# Recognition of WhiB by a nanobody

The target was the transcriptional regulator WhiB from Streptomyces.

Target sequence: MDWRARGLCLTEDPDLFFPIGGFNSGPAAIQTDEAKAVCRHCPVTRQCLAWAVDAGPVEGIWGGTTEGERRALRRRAVRASRATESAA

Starting nanobody, numbered sequentially along the chain: QVQLVESGGGLVQAGDSLTLSCAASGRTSSTVAIGWFRQHPGKEREFVASIGSYNGRTYYADSVKGRFTISRDDVKNMVYLQMNSLKPEDTAVYYCAANDAPHPSYRPSLYSYWGQGTQVTVSS

All structures and effects on binding were computed, and none was measured.

## The tryptophan cluster and the aromatic patch

It seemed that Y54P, P102F and Y106R, placed in the starting nanobody, were highly unfavorable to predicted binding. In that first reference, binder P102 had nestled against target W3, C48, W51 and W62, binder Y54 against target R4, A5 and L10, and binder Y106 along target D13 to D15. The variant could not be placed reliably and was dropped. Phenylalanine may have crowded the tryptophans, or proline may have distorted CDR2.

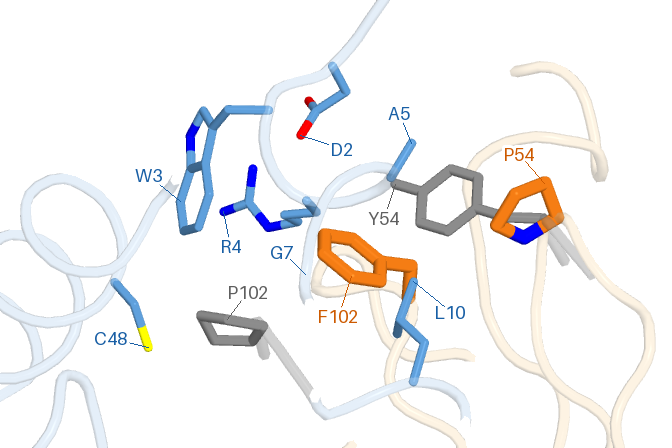
P102F and Y54P laid onto the earlier pose near target W3, R4, A5, L10 and C48, with old side chains gray, new ones orange and target residues blue. Dashes in these pictures mark polar contacts in a single prediction; the text counts only contacts that most of the models share.

Predicted affinity following T31I, Y54F and H103M turned out higher, and this variant became the reference. Binder M103 kept the histidine's packing against target C9, F17, F18 and W62 but gave up its hydrogen bond to the target I61 backbone. A flexible, nonpolar thioether plausibly suited this aromatic patch. Binder F54 still covered target R4 and A5, though no longer L10, and position 31 made no lasting contact before or after.

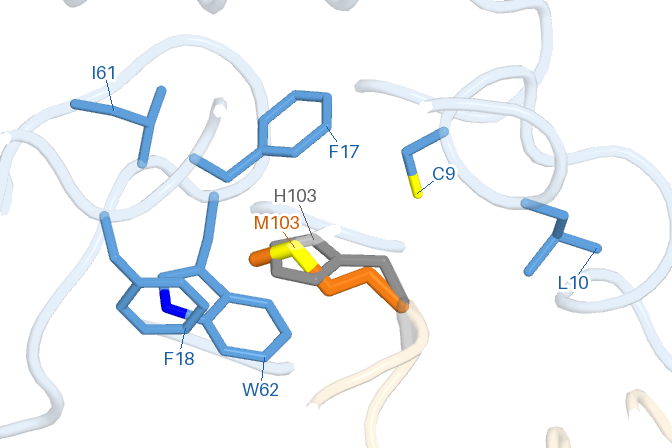
H103M among target C9, F17, F18, I61 and W62.

## The N-terminal helix and the backbone from L10 to E12

The variant with F54H, R57S and D100Y showed a large loss in computed affinity. Binder F54 had rested on target R4 and A5, binder R57 had hydrogen-bonded to the target T11 backbone, and the backbone of binder D100 had bonded to target R4. No dependable complex emerged to show which change mattered.

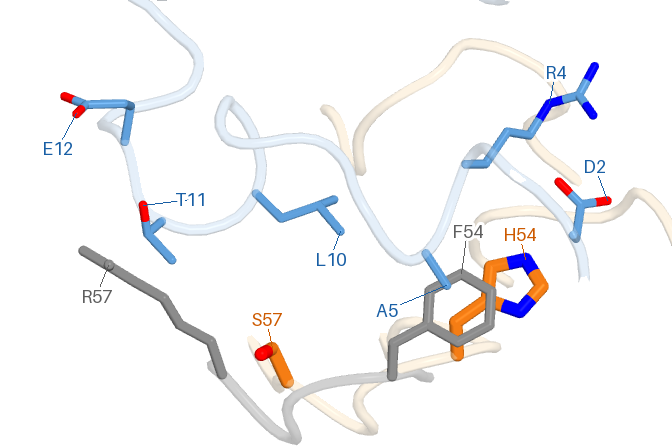
F54H and R57S beside target R4, A5, L10 and T11.

In the reference, S30I, R57G and Y59F appeared unfavorable to modelled binding. Binder G57 lost hold of target T11, while F59 stayed on target P14 but lacked the hydroxyl that had bonded to the L10 and E12 backbone. Binder I30 only grazed target D2 and R4, where serine had packed on R4. Removing hydrogen-bond donors from both 57 and 59 probably left this stretch of target backbone short of partners.

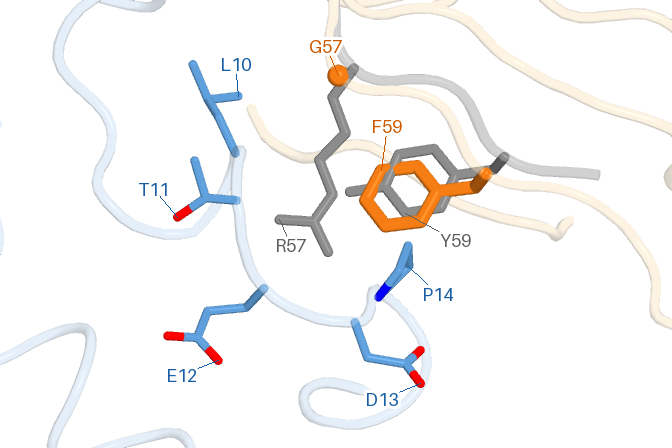
Y59F and R57G along target L10 to P14.

After A101I, P104M and R107Y, predicted affinity came out far lower, with no trustworthy binding geometry. Binder A101 had fitted against target W51 and W62, and binder P104 against target C9, L10 and P14, so larger side chains may have lacked room. Tyrosine also could not reproduce the salt bridge from binder R107 to target E59.

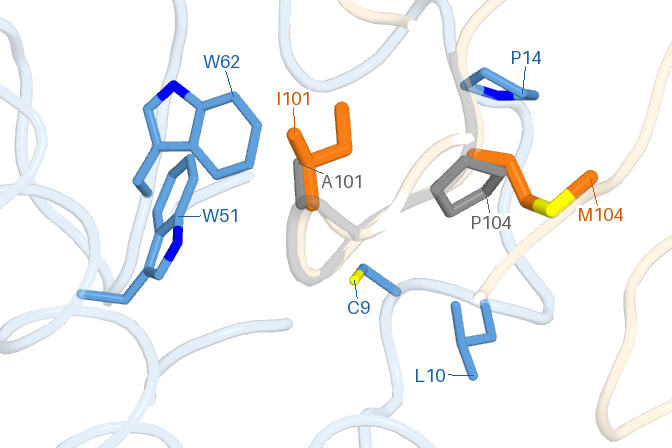
A101I and P104M near target C9, L10, P14, W51 and W62.

The combination of V32Q, Y59S and D100E gave a large loss in predicted affinity. Binder Q32 and E100 preserved the contacts with target R4, but S59 no longer reached target L10, E12 or P14. Binder N55 and R57 also lost their hydrogen bonds to the target backbone, suggesting that CDR2 had loosened without the ring at 59. Binder S30 traded packing on target R4 for a backbone hydrogen bond, and new contacts from binder F54 to target D2 and binder M103 to target P14 did not compensate.

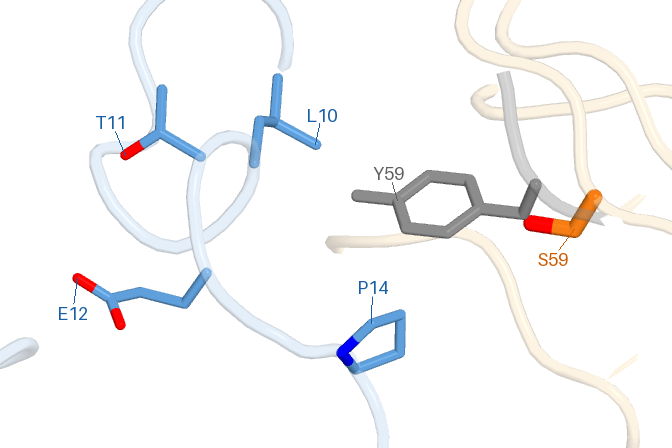
Y59S opposite target L10, T11, E12 and P14.

Introducing S29H, F54M and N55M seemed strongly unfavorable to predicted binding and left the nanobody's position uncertain. Binder S29 had only brushed target D2. The likelier causes were the loss of the binder F54 ring from target R4 and A5, or of the binder N55 amide, since a methionine side chain cannot donate a hydrogen bond to the target L10 backbone.

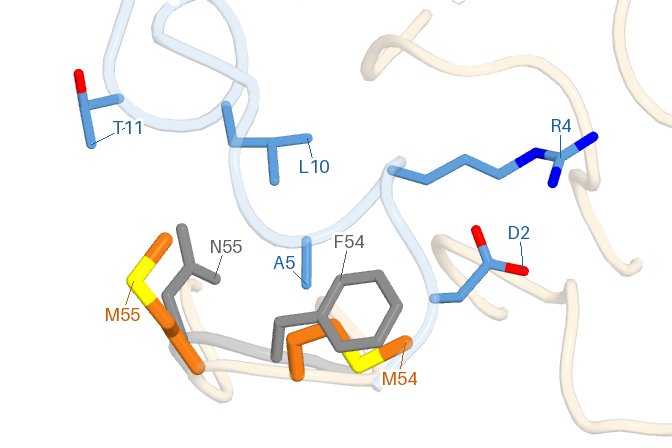
F54M and N55M near target R4, A5, L10 and T11.

Computed affinity following V32I, Y59F and D100S turned out higher, and all three mutations passed into the reference. Binder I32, one carbon larger than valine, reached target L10 as well as R4. Binder S100 kept the bond to target R4, which used the binder's main chain. Binder F59 remained on target P14 and gave up its bonds to the L10 and E12 backbone, but binder R57 took them over. That handover, impossible with glycine at 57, may explain why Y59F fared differently here, although no single mutation could be credited.

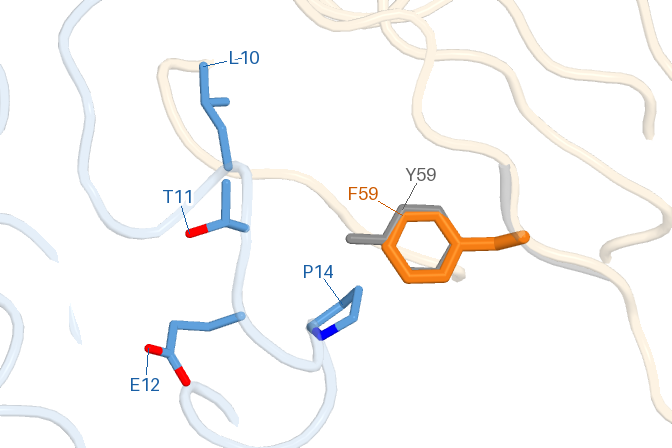
Y59F beside target L10, T11, E12 and P14.

## The acidic rim and the neighboring surface around L10

The variant carrying S29T, Y106R and L110I showed essentially no change in predicted affinity and was not retained. Binder R106 exchanged tyrosine's packing on target P14 and D15 for salt bridges with D13 and D15. This may have been an even trade, because charged groups must shed water to pair. Binder I110 still lay on target F18 and W62, and binder T29 remained at the fringe of target D2.

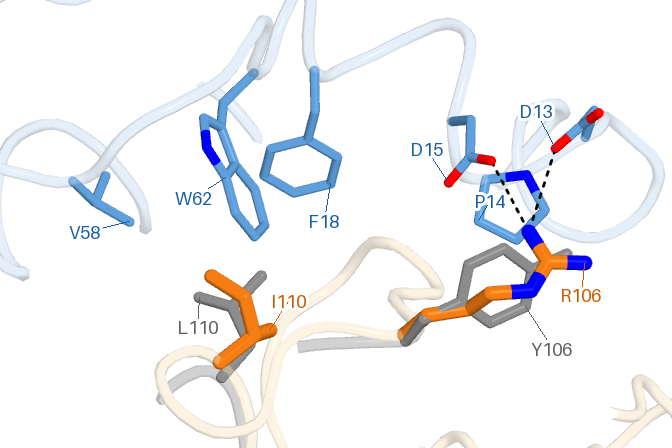
L110I and Y106R near target D13, P14, D15, F18 and W62.

Placed in the reference, N55M, R57H and S105Y appeared highly unfavorable to computed binding, and no convincing complex formed in the model. Binder N55 and R57 had together supplied the hydrogen bonds to the target backbone from L10 to E12, which methionine and the shorter histidine were unlikely to maintain. Tyrosine also added bulk where binder S105 had just skimmed target P14 and F18.

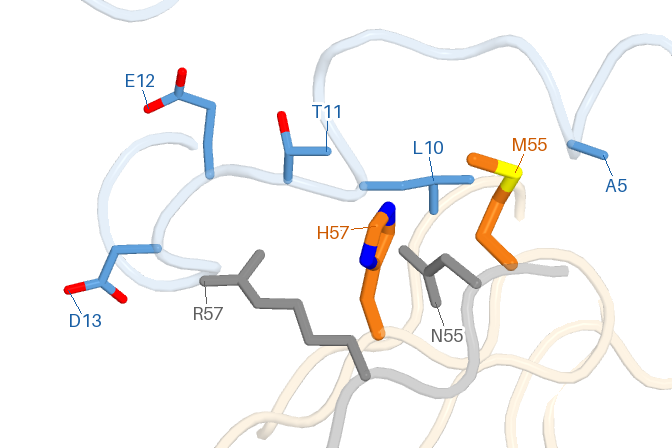
R57H and N55M beside target A5 and L10 to D13.

Following the reversions I32V, F54Y and M103H, predicted affinity was lower. Binder H103 regained its hydrogen bond to target I61, and binder Y54 kept the packing on target R4 and A5. However, binder V32 fell short of target L10, and binder P104 lost touch with target C9. The recovered bond apparently did not offset the poorer nonpolar fit.

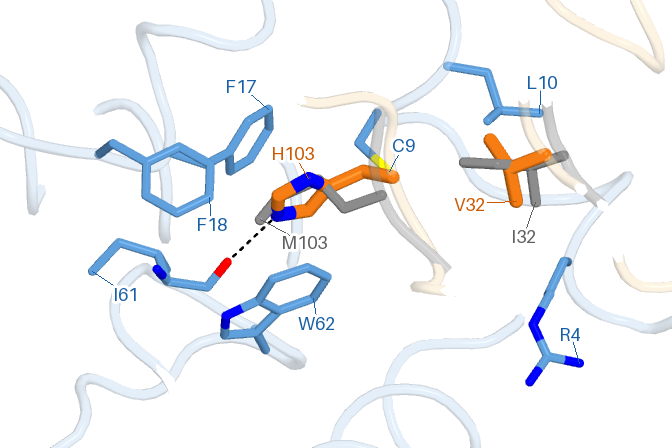
M103H and I32V with target R4, C9, L10, F18, I61 and W62.

Assessed against the target, S30T, R57K and R107L brought no appreciable change in modelled affinity, so the reference stood. Binder T30 stayed on target R4, and binder L107 stayed on target F18 without the salt bridge to E59. Binder K57 lost arginine's backbone bonds and made only glancing contact with target L10 and T11. New packing of binder F59 on target E12 and a hydrogen bond from binder Y106 to target D13 may have balanced these losses.

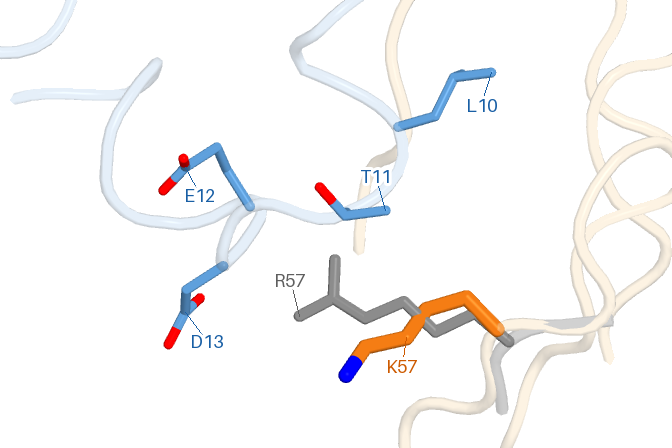
R57K alongside target L10 to D13.

## F18, W62 and the flanking contacts

The mutations S30I, M103L and L110M seemed unfavorable to predicted binding. Binder I30 still met target R4, and binder L103 touched the same target residues as methionine had. Binder M110 retained target W62 but lost F18. Thinner coverage of that ring was a possible cause, although a poorer fit of the branched side chains at 30 or 103 could not be excluded.

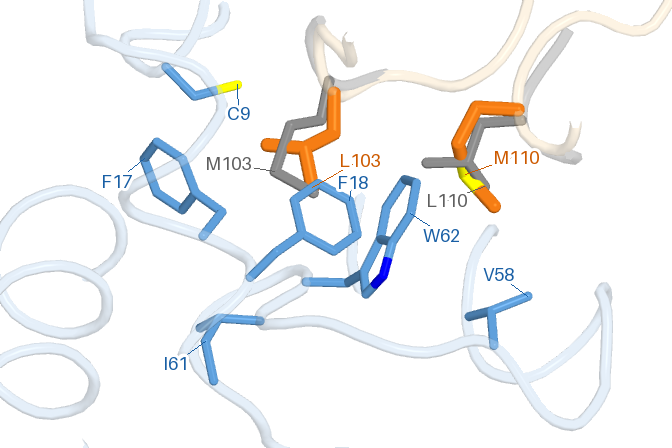
M103L and L110M among target C9, F17, F18 and W62.

With S30I, R57L and R107H, computed affinity turned out lower. Binder L57 rested on target T11 but could not hydrogen-bond to the backbone from L10 to E12. Binder H107 kept target F18 and lost the salt bridge to E59, while binder I30 scarcely reached target D2 and R4. Similar polar losses had been tolerated alongside R57K, but here no new contacts arose to offset them.

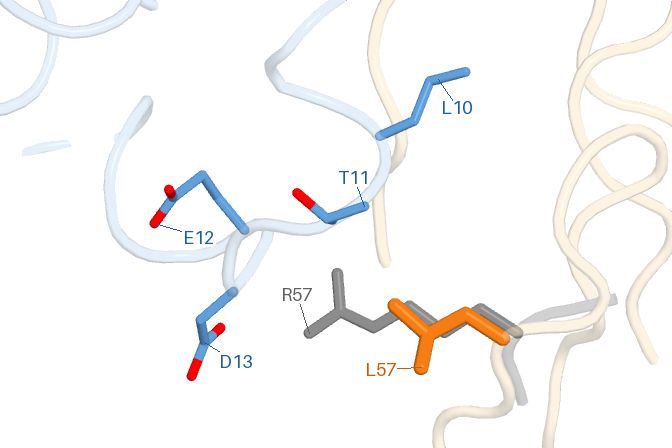
R57L next to target L10 to D13.

The variant with S30G, F54L and P102Q registered a large loss in predicted affinity and had no well-defined bound position. Glutamine put a flexible, polar side chain where the compact ring of binder P102 had met target W3, C48, W51 and W62, a probable mismatch. The other mutations may also have weakened the packing of binder positions 30 and 54 around target R4.

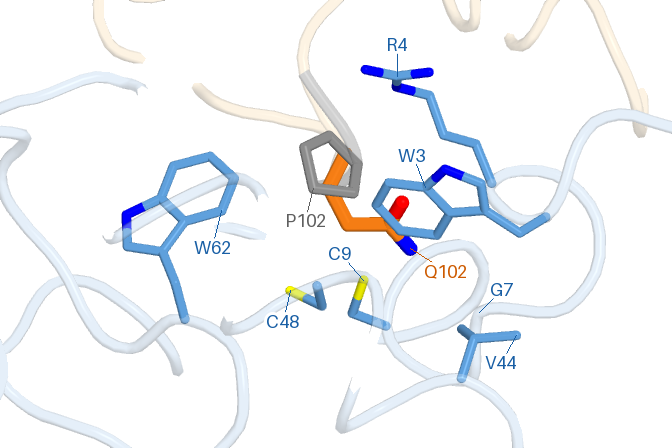
P102Q among target W3, C9, V44, C48 and W62.

It appeared that R57K, A101L and R107W were strongly unfavorable to modelled binding, and the new contacts could not be assigned with confidence. Binder R57's bonds to the target backbone and binder R107's salt bridge to target E59 had been given up before without net cost. Suspicion therefore fell on leucine crowding target W51 and W62, where binder A101 had fitted, although the bulky tryptophan at 107 could also have contributed.

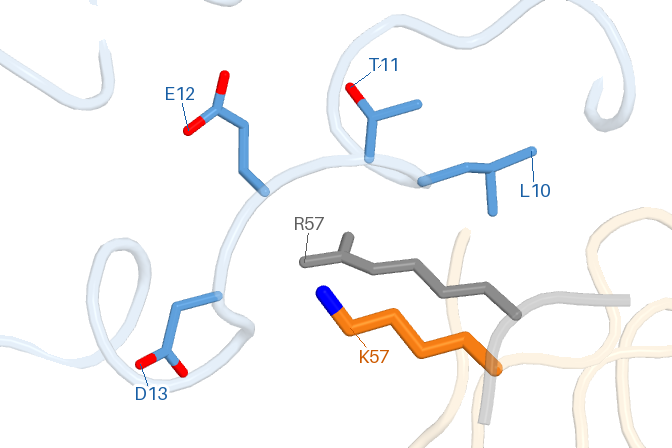
R57K near target L10, T11, E12 and D13.

## The backbone at I61 and the surface around P14

Predicted affinity after the reversions F54Y, F59Y and M103H proved lower. Binder Y54 still lay on target R4 and A5, and binder H103 again bonded to target I61. Binder Y59 reclaimed the target L10 and E12 backbone, but at the expense of binder R57. As with the earlier reversions, the result suggested a preference for the less polar pair F54 and M103, without separating the two.

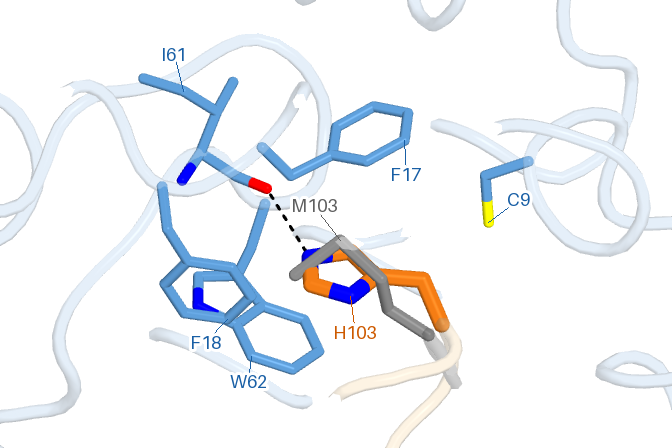
M103H beside target C9, F17, F18, I61 and W62.

The variant combining S29T, F59Y and R107Y showed about the same computed affinity and did not replace the reference. Binder Y59 again displaced binder R57 from the target L10 and E12 backbone, suggesting that the two were alternative donors. Binder Y107 packed on target F18 without a salt bridge to E59, and binder T29 hardly touched target D2.

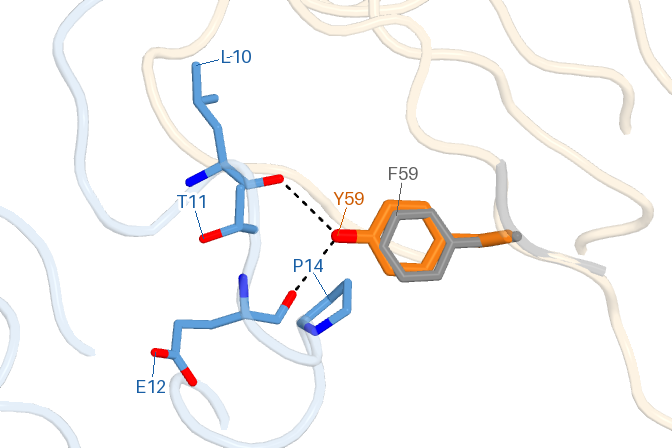
F59Y opposite target L10, T11, E12 and P14.

In the reference, R57Y, P104A and S105Y seemed highly unfavorable to predicted binding. Tyrosine replaced the binder arginine that had spanned the target backbone from L10 to E12, and alanine removed the binder proline ring from target C9, L10 and P14. Binder position 105, previously at the edge of target P14 and F18, grew much larger. Without a credible model of the complex, these effects could not be told apart.

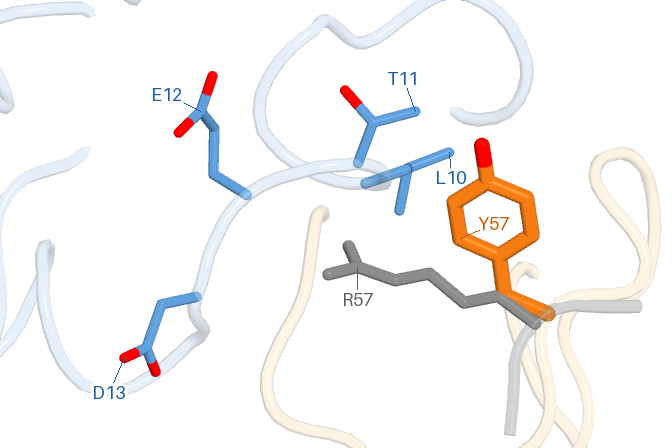
R57Y beside target L10 to D13.

## The interface as a whole

The best design carried T31I, Y54F and H103M together with V32I, Y59F and D100S. Its predicted binding was far better than that of the starting nanobody, and its interface was modelled with moderate confidence.

Final sequence: QVQLVESGGGLVQAGDSLTLSCAASGRTSSIIAIGWFRQHPGKEREFVASIGSFNGRTFYADSVKGRFTISRDDVKNMVYLQMNSLKPEDTAVYYCAANSAPMPSYRPSLYSYWGQGTQVTVSS

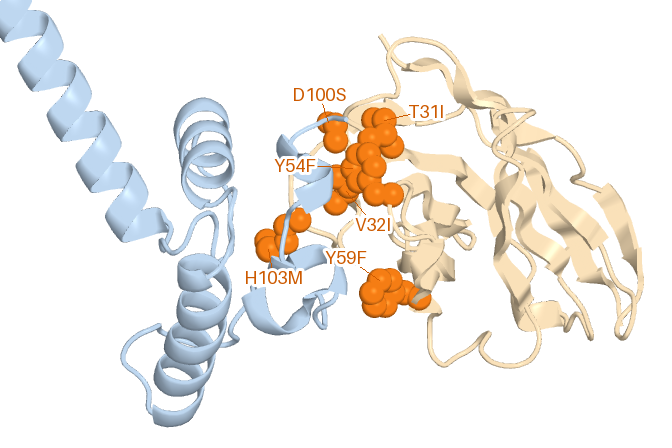
The final complex, with the target pale blue, the binder pale orange and side chains that differ from the start as orange spheres.

The predictions favored a compact, nonpolar CDR3 core: binder A101 and P102 against the target tryptophans, binder M103 against target C9, F17, F18 and W62, and binder P104 against target C9, L10 and P14. Leucine or isoleucine at binder position 110 covered target F18 and W62. Around target R4, the preferred design had isoleucine at 32, which also reached target L10, phenylalanine at 54, and a main-chain hydrogen bond from serine at 100. The target backbone from L10 to E12 was best served by donors, namely binder N55 and R57, beside an aromatic ring at 59 on target P14. Binder positions 106 and 107 were more permissive, and salt bridges there brought no clear predicted advantage.

The predictions disfavored every variant that enlarged binder A101, replaced P102 or P104, removed the six-membered ring at 54 or 59, or carried S30I, N55M or S105Y. Of the replacements for binder R57, only lysine appeared in a variant that held level. Because the mutations always came in groups, these are patterns to avoid rather than established effects of single residues.